Client: Which surface does this nanobody cover on the DUF1934 domain-containing protein from Cytobacillus horneckiae?

The target is: MQYTVKLIELSTLIEEKAELEINGQRVVAFINSCPFEINQRGQYLVEMELTIFDDLVISKIDSDEKGIEQIGDSFSYFIRGTLNIDTGNIDAGILFDVDSEFLFDYGYLHNQNVQIRVDRLSVDFIG

The starting binder is: QVQLVESGGGLVQAGGSLRLSCAVSGRSVSDFSNGWFRQAPGKEREFVAGIREGDGETYVADSAKGRFTISRDNAKNSVYLQMDSLKPEDTALYYCAAKGESRRRSRGPGRSIVYWGQGTQVTVSS

Predicted structure:
Amino acid sequence: MQYTVKLIELSTLIEEKAELEINGQRVVAFINSCPFEINQRGQYLVEMELTIFDDLVISKIDSDEKGIEQIGDSFSYFIRGTLNIDTGNIDAGILFDVDSEFLFDYGYLHNQNVQIRVDRLSVDFIG
Amino acid sequence: QVQLVESGGGLVQAGGSLRLSCAVSGRSVSDFSNGWFRQAPGKEREFVAGIREGDGETYVADSAKGRFTISRDNAKNSVYLQMDSLKPEDTALYYCAAKGESRRRSRGPGRSIVYWGQGTQVTVSS
């Protein structure tokens, strides 16, 4: 899924680490690829995917708050929002694409408030 | 090796019915969660219906709710999609999917894999 992001900071210590702003939320992203030199802050187009090393695990939650929560000082996040099985996404204030082919046994969670854990918010800079 | 073969597609008038079948070979259908997806020309593939491994709980996408029913027959090792009250917008290539563990385990967590069929064409005339 493509996003227009505001680049907040590129880490000087960790080449794969970018701090972005997406829909008003600060995001620590893992850079998969960047085919051009980034030499200024500003807006960029990225392709973003959720990276999950193990299987996707979705849990129902009682809270209706939407958002993302960085896990410690890592690339990993809890993502909390409304799950749409039909369109294959979670609305956490930022709309995240989740491959619908991995969702069809979670039909009971359609339109429910859920939490998932992802290992990285991975981005490819496009321009 | 796991194989999924869809059948039962064809041409039907609007308001009509079709039953799609997905024959699973290589492993028991009960080892999987199963689903149906469809892709119309120029569109992205979309979810239609799913049935959960184990308890067999079903879910049908809002676009097909009340019209389509997914089911599983363990004795015939098959998954079905009963499609009623068909509309021209249901015209698509319909794919069966099966999600389960790959059975290629070493020490460490197993990973799910999704197996796909070749698709069966459904065409609904107005």

Consultant: A helical patch rich in aromatic and acidic residues, plus neighbouring loops. All structures and binding effects here are computed predictions, not measurements. Numbering runs sequentially along each chain, without an antibody scheme.

Client: Evaluate S33Y/A97L/P109R: a better, worse or equivalent binder? Binder S33 touches target F104 and hydrogen-bonds to target D105, while A97 and P109 graze target F104 and D54, respectively.

Consultant: Worse, by prediction, so the start remains our working design. No reliable pose emerges. Tyrosine and leucine may crowd target F104, but their effects cannot be separated from the arginine's.

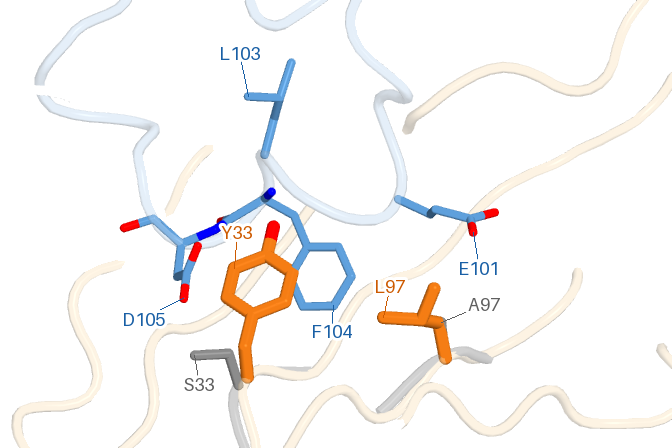
S33Y and A97L overlaid on the earlier pose near target F104 and D105, with old side chains gray, new ones orange and target residues blue. Dashes in these pictures mark polar contacts in a single prediction; the text follows the consensus of the predictions, so the two can differ.

Client: Tighter or looser after S112K? Binder S112 hydrogen-bonds to target D55 through both backbone and side chain.

Consultant: Neither, really, in the model, so serine stays. Lysine keeps the backbone bond and rests against target D55 without forming a salt bridge, which suggests the hydroxyl is dispensable.

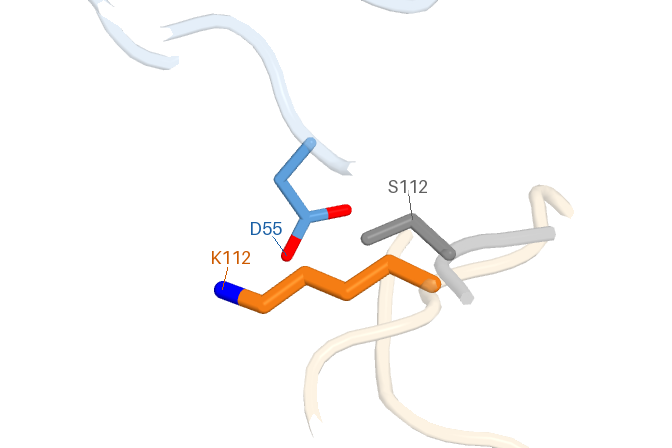
S112K beside target D55.

Client: Binder Y59 lies against target I85, G107 and H110 and hydrogen-bonds to target D86. After Y59R, does binding go down?

Consultant: No, predicted binding goes up, and Y59R enters the working design. Arginine forms a salt bridge with target D86 and a hydrogen bond to target H110, still touching target G107. A positive charge probably suits that carboxylate better than a neutral hydroxyl does.

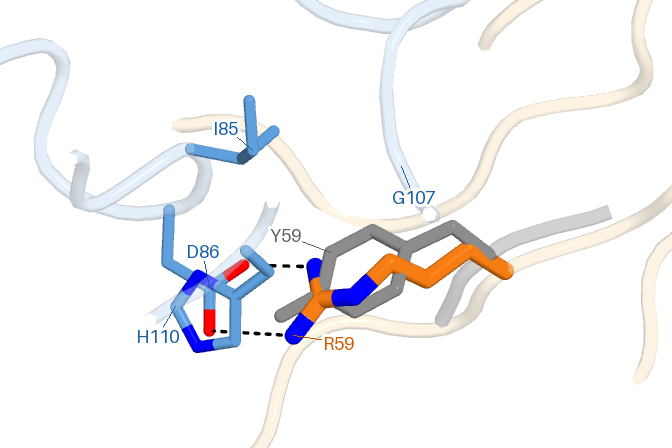
Y59R among target I85, D86, G107 and H110.

Client: Compared with the working design, does E101Y improve binding? Binder E101, in CDR3, has no lasting target contact.

Consultant: No, predicted binding declines. Tyrosine finds no steady partner either. Elsewhere, binder K99 stops packing against target F102 and binder W116 gains a hydrogen bond to target E101, which does not clearly explain the decline.

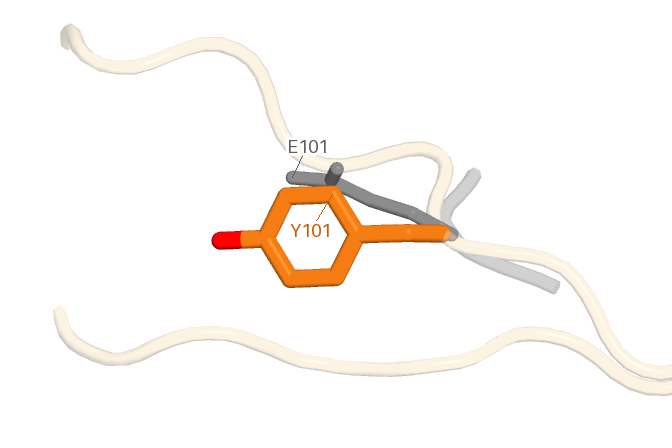
E101Y, with no target residue near enough to draw.

Client: How would you rate S33R/E57Q/V114E? Binder S33 sits against target F104 and D105, E57 brushes target Y108, and V114 meets target F102.

Consultant: A far worse binder, as modelled, with no dependable pose. Arginine may be too large at 33, and glutamate puts a charge on a hydrophobic contact. Either could be responsible.

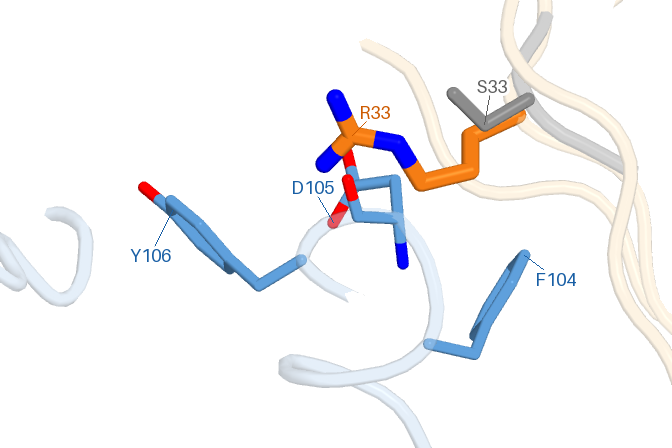
S33R overlaid on the earlier pose near target F104, D105 and Y106.

Client: Tighter or looser with S33T/R59Y/S112T? Binder S33 touches target F104 and D105, R59 pairs with target D86, and S112 bonds to target D55.

Consultant: Much looser, the prediction says, and the candidate cannot be placed with confidence. It gives up the helpful arginine, and threonine's extra methyl may fit poorly at either serine site.

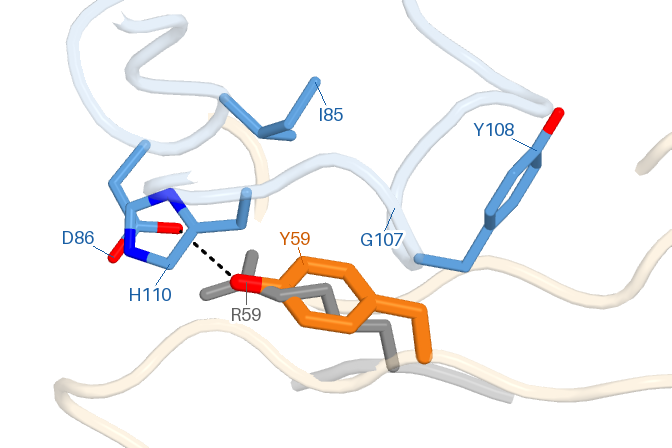
R59Y near target I85, D86 and H110.

Client: Binder G35 skims target F104, R111 hydrogen-bonds to the backbone of target F53, and S112 holds target D55. Does binding fall after G35N/R111L/S112I?

Consultant: Yes, it is predicted to fall sharply, leaving no trustworthy pose. Two greasy side chains probably suit the acidic loop poorly, and asparagine may take space that target F104 needs.

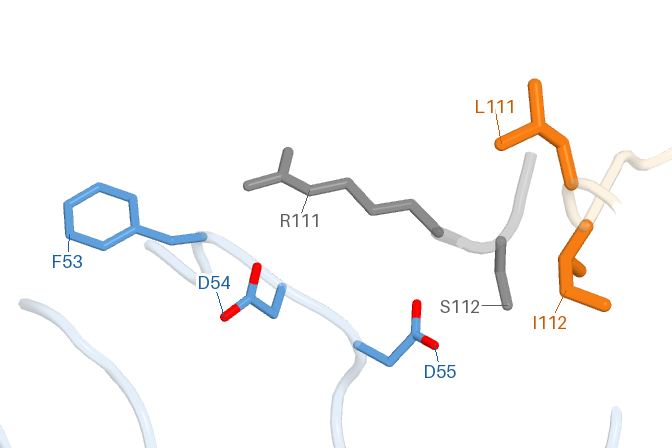
S112I and R111L beside target F53, D54 and D55.

Client: Does E57S/G100L/E101Y improve on the working design? Binder E57 only grazes target Y108, while binder G100 and E101 have no steady contacts.

Consultant: Yes, predicted binding improves greatly, and all three replacements are carried forward. Binder Y101 now leans on target D55 and hydrogen-bonds to target D105. Binder S57 still grazes target Y108, and L100 has no stable partner. Target D105 also gains a salt bridge from binder R52 and a hydrogen bond from binder S33, though some framework contacts with target E101 disappear.

Removing two negative charges may help against this acidic surface. Since E101Y alone fares worse, the tyrosine apparently needs one or both companions, perhaps to position its loop.

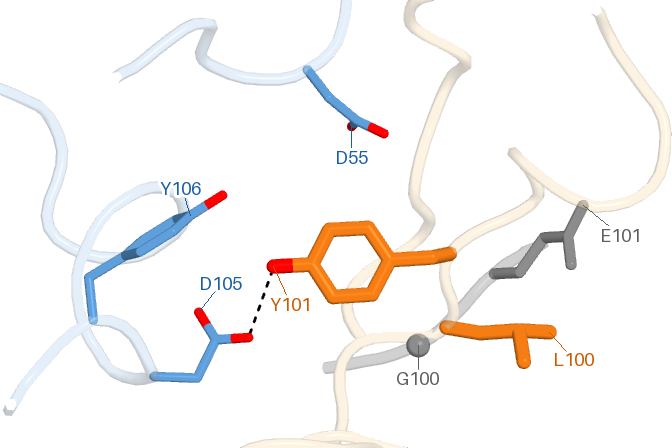
E101Y and G100L with target D55, D105 and Y106.

Client: Evaluate R52H/R59K/G110K: better, worse or equivalent? Binder R52 and R59 form salt bridges with target D105 and D86, respectively, and G110 lightly touches target D54 and D55.

Consultant: Far worse in the prediction, with no settled pose. Histidine is shorter and mostly neutral, and lysine lacks arginine's broad hydrogen-bonding head, so both bridges may suffer. No single replacement can be blamed.

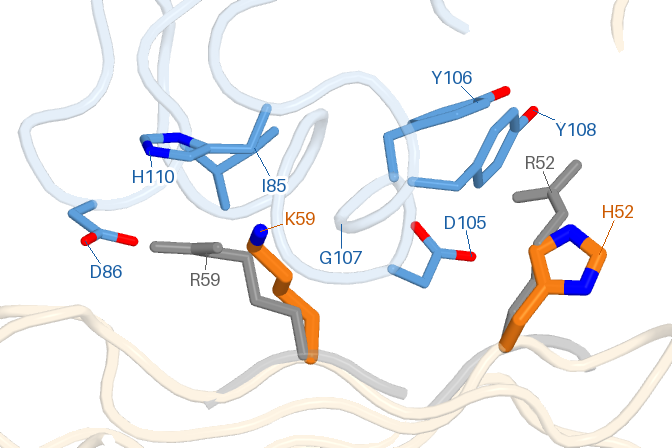
R59K and R52H overlaid on the earlier pose near target D86, D105, Y108 and H110.

Client: Tighter or looser after S57E/R59Y/Y101R? Binder S57 brushes target Y108, R59 pairs with target D86, and Y101 contacts target D55 and D105.

Consultant: Far looser, as computed. Binder R101 bridges to target D105 and bonds to target Y106, but binder R52 loses its own bridge. Binder Y59 offers target D86 only a hydrogen bond, and E57 stays marginal. The arginines may compete for one carboxylate, so a new salt bridge need not be a net gain.

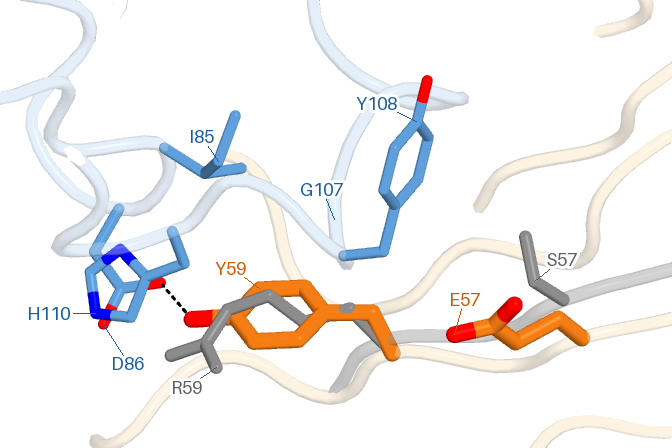
R59Y and S57E near target D86, Y108 and H110.

Client: Binder V114 now rests against target E101. Does V114R lower binding?

Consultant: Yes, predicted binding drops steeply, and no credible pose remains. Despite the nearby acid, this spot seems to prefer a compact, uncharged side chain, which also fits the candidate containing V114E.

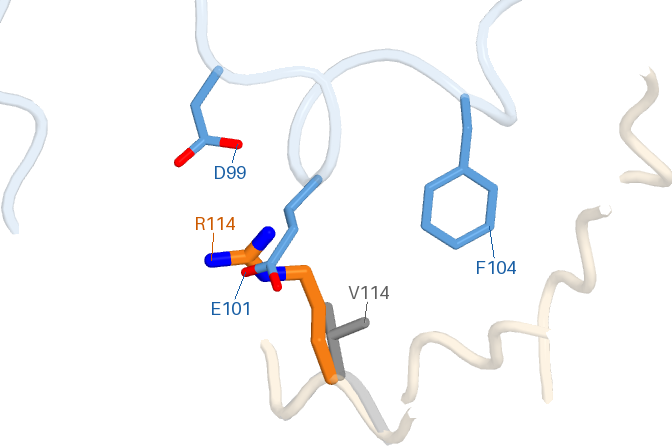
V114R overlaid on the earlier pose near target D99, E101 and F104.

Client: Is R52W/R111I/S112H an improvement on the working design? Binder R52 contacts target D105, Y106 and Y108, R111 now pairs with target D54, and S112 bonds to target D55.

Consultant: No, expected binding declines severely, and the placement is uncertain. Removing two arginines that pair with acids is a plausible cause, although the added rings could also clash.

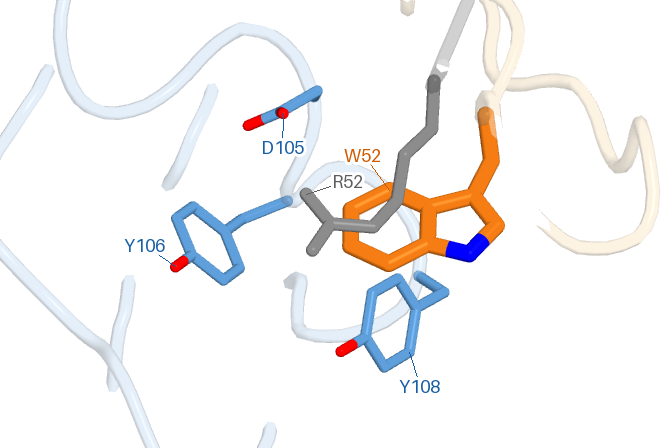
R52W beside target D105, Y106 and Y108.

Client: Better, worse or equivalent with K99E? Binder K99 bridges to target D105, lies against target F104, and hydrogen-bonds to the backbone of target E101 and F102.

Consultant: A far worse binder by prediction, with no reliable pose. Glutamate cannot donate those hydrogen bonds and probably repels target D105. As a lone replacement, it gives direct evidence that this position matters.

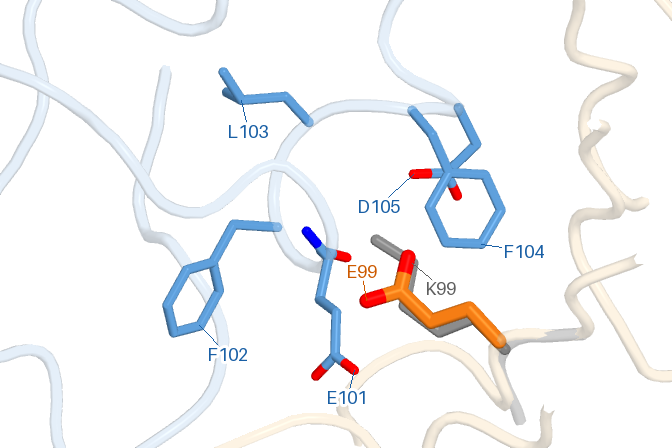
K99E overlaid on the earlier pose near target E101, F102, F104 and D105.

Client: Tighter or looser after I51P? Binder I51, in CDR2, scarcely reaches target D105.

Consultant: Much looser in the model. Proline contacts target F104 and a few contacts appear elsewhere, but binder F47 loses its packing with target F104, as does binder R52 with target D105. Proline's rigid backbone may distort the start of CDR2.

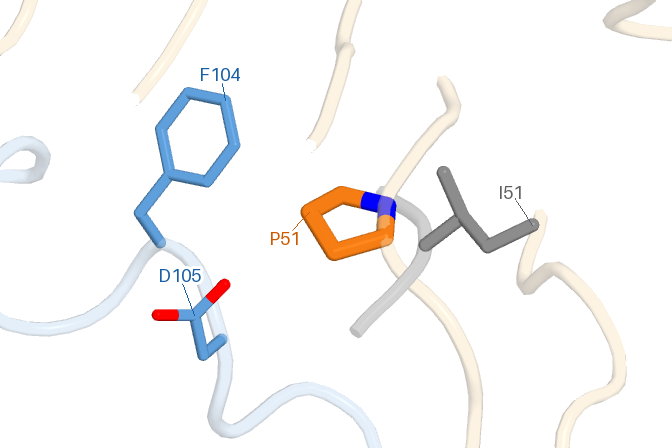
I51P beside target F104 and D105.

Client: Does binding go down with R59Y/Y101K/S106G? Binder R59 bridges to target D86, Y101 touches target D55 and D105, and S106 has no regular partner.

Consultant: Yes, predicted binding goes far down. Binder Y59 trades the bridge for a hydrogen bond, neither K101 nor G106 holds the target, and binder R52 loses its bridge to target D105. Positive charge at 101 seems no substitute for tyrosine, though R59Y probably shares the blame.

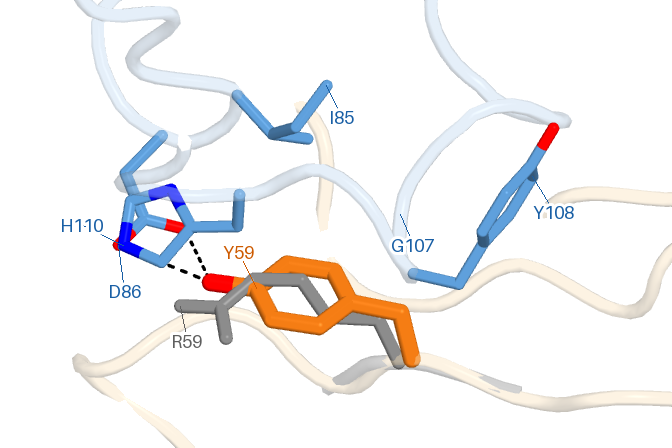
R59Y among target I85, D86, G107 and H110.

Client: Which design comes out best overall?

Consultant: The one carrying E57S/Y59R/G100L/E101Y, predicted to bind far better than the start, with a confidently modelled interface.

Its sequence is: QVQLVESGGGLVQAGGSLRLSCAVSGRSVSDFSNGWFRQAPGKEREFVAGIREGDGSTRVADSAKGRFTISRDNAKNSVYLQMDSLKPEDTALYYCAAKLYSRRRSRGPGRSIVYWGQGTQVTVSS

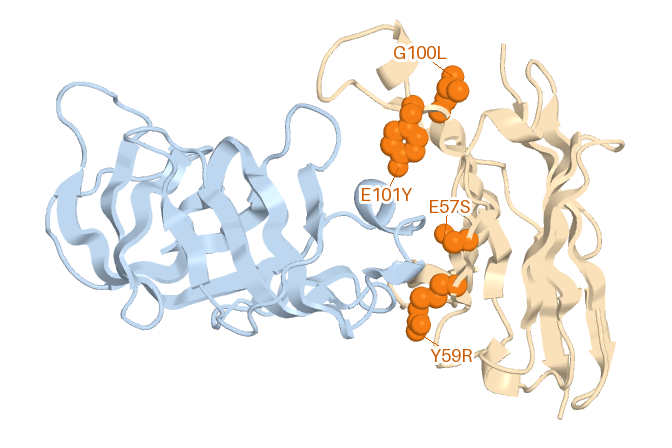
The whole final complex, with the target pale blue, the binder pale orange and side chains that differ from the start as orange spheres.

Client: What does this target want from a binder?

Consultant: The predictions favor well-placed positive charges around a hydrophobic centre. Binder F37, F47 and A97 cover target F104. Binder K99 and R52 pair with target D105, R59 with target D86, and R111 with target D54; single replacements support K99 and R59 most directly. Binder residue 112 holds target D55 through its backbone, with serine or lysine doing about equally well. Tyrosine at binder 101 is favored in the company of S57 and L100.

They disfavor an acid at binder 99, arginine at 114 and proline at 51. Less certainly, because those replacements come in groups, they favor keeping binder 33, 35 and 97 small and retaining the arginines at 52 and 111.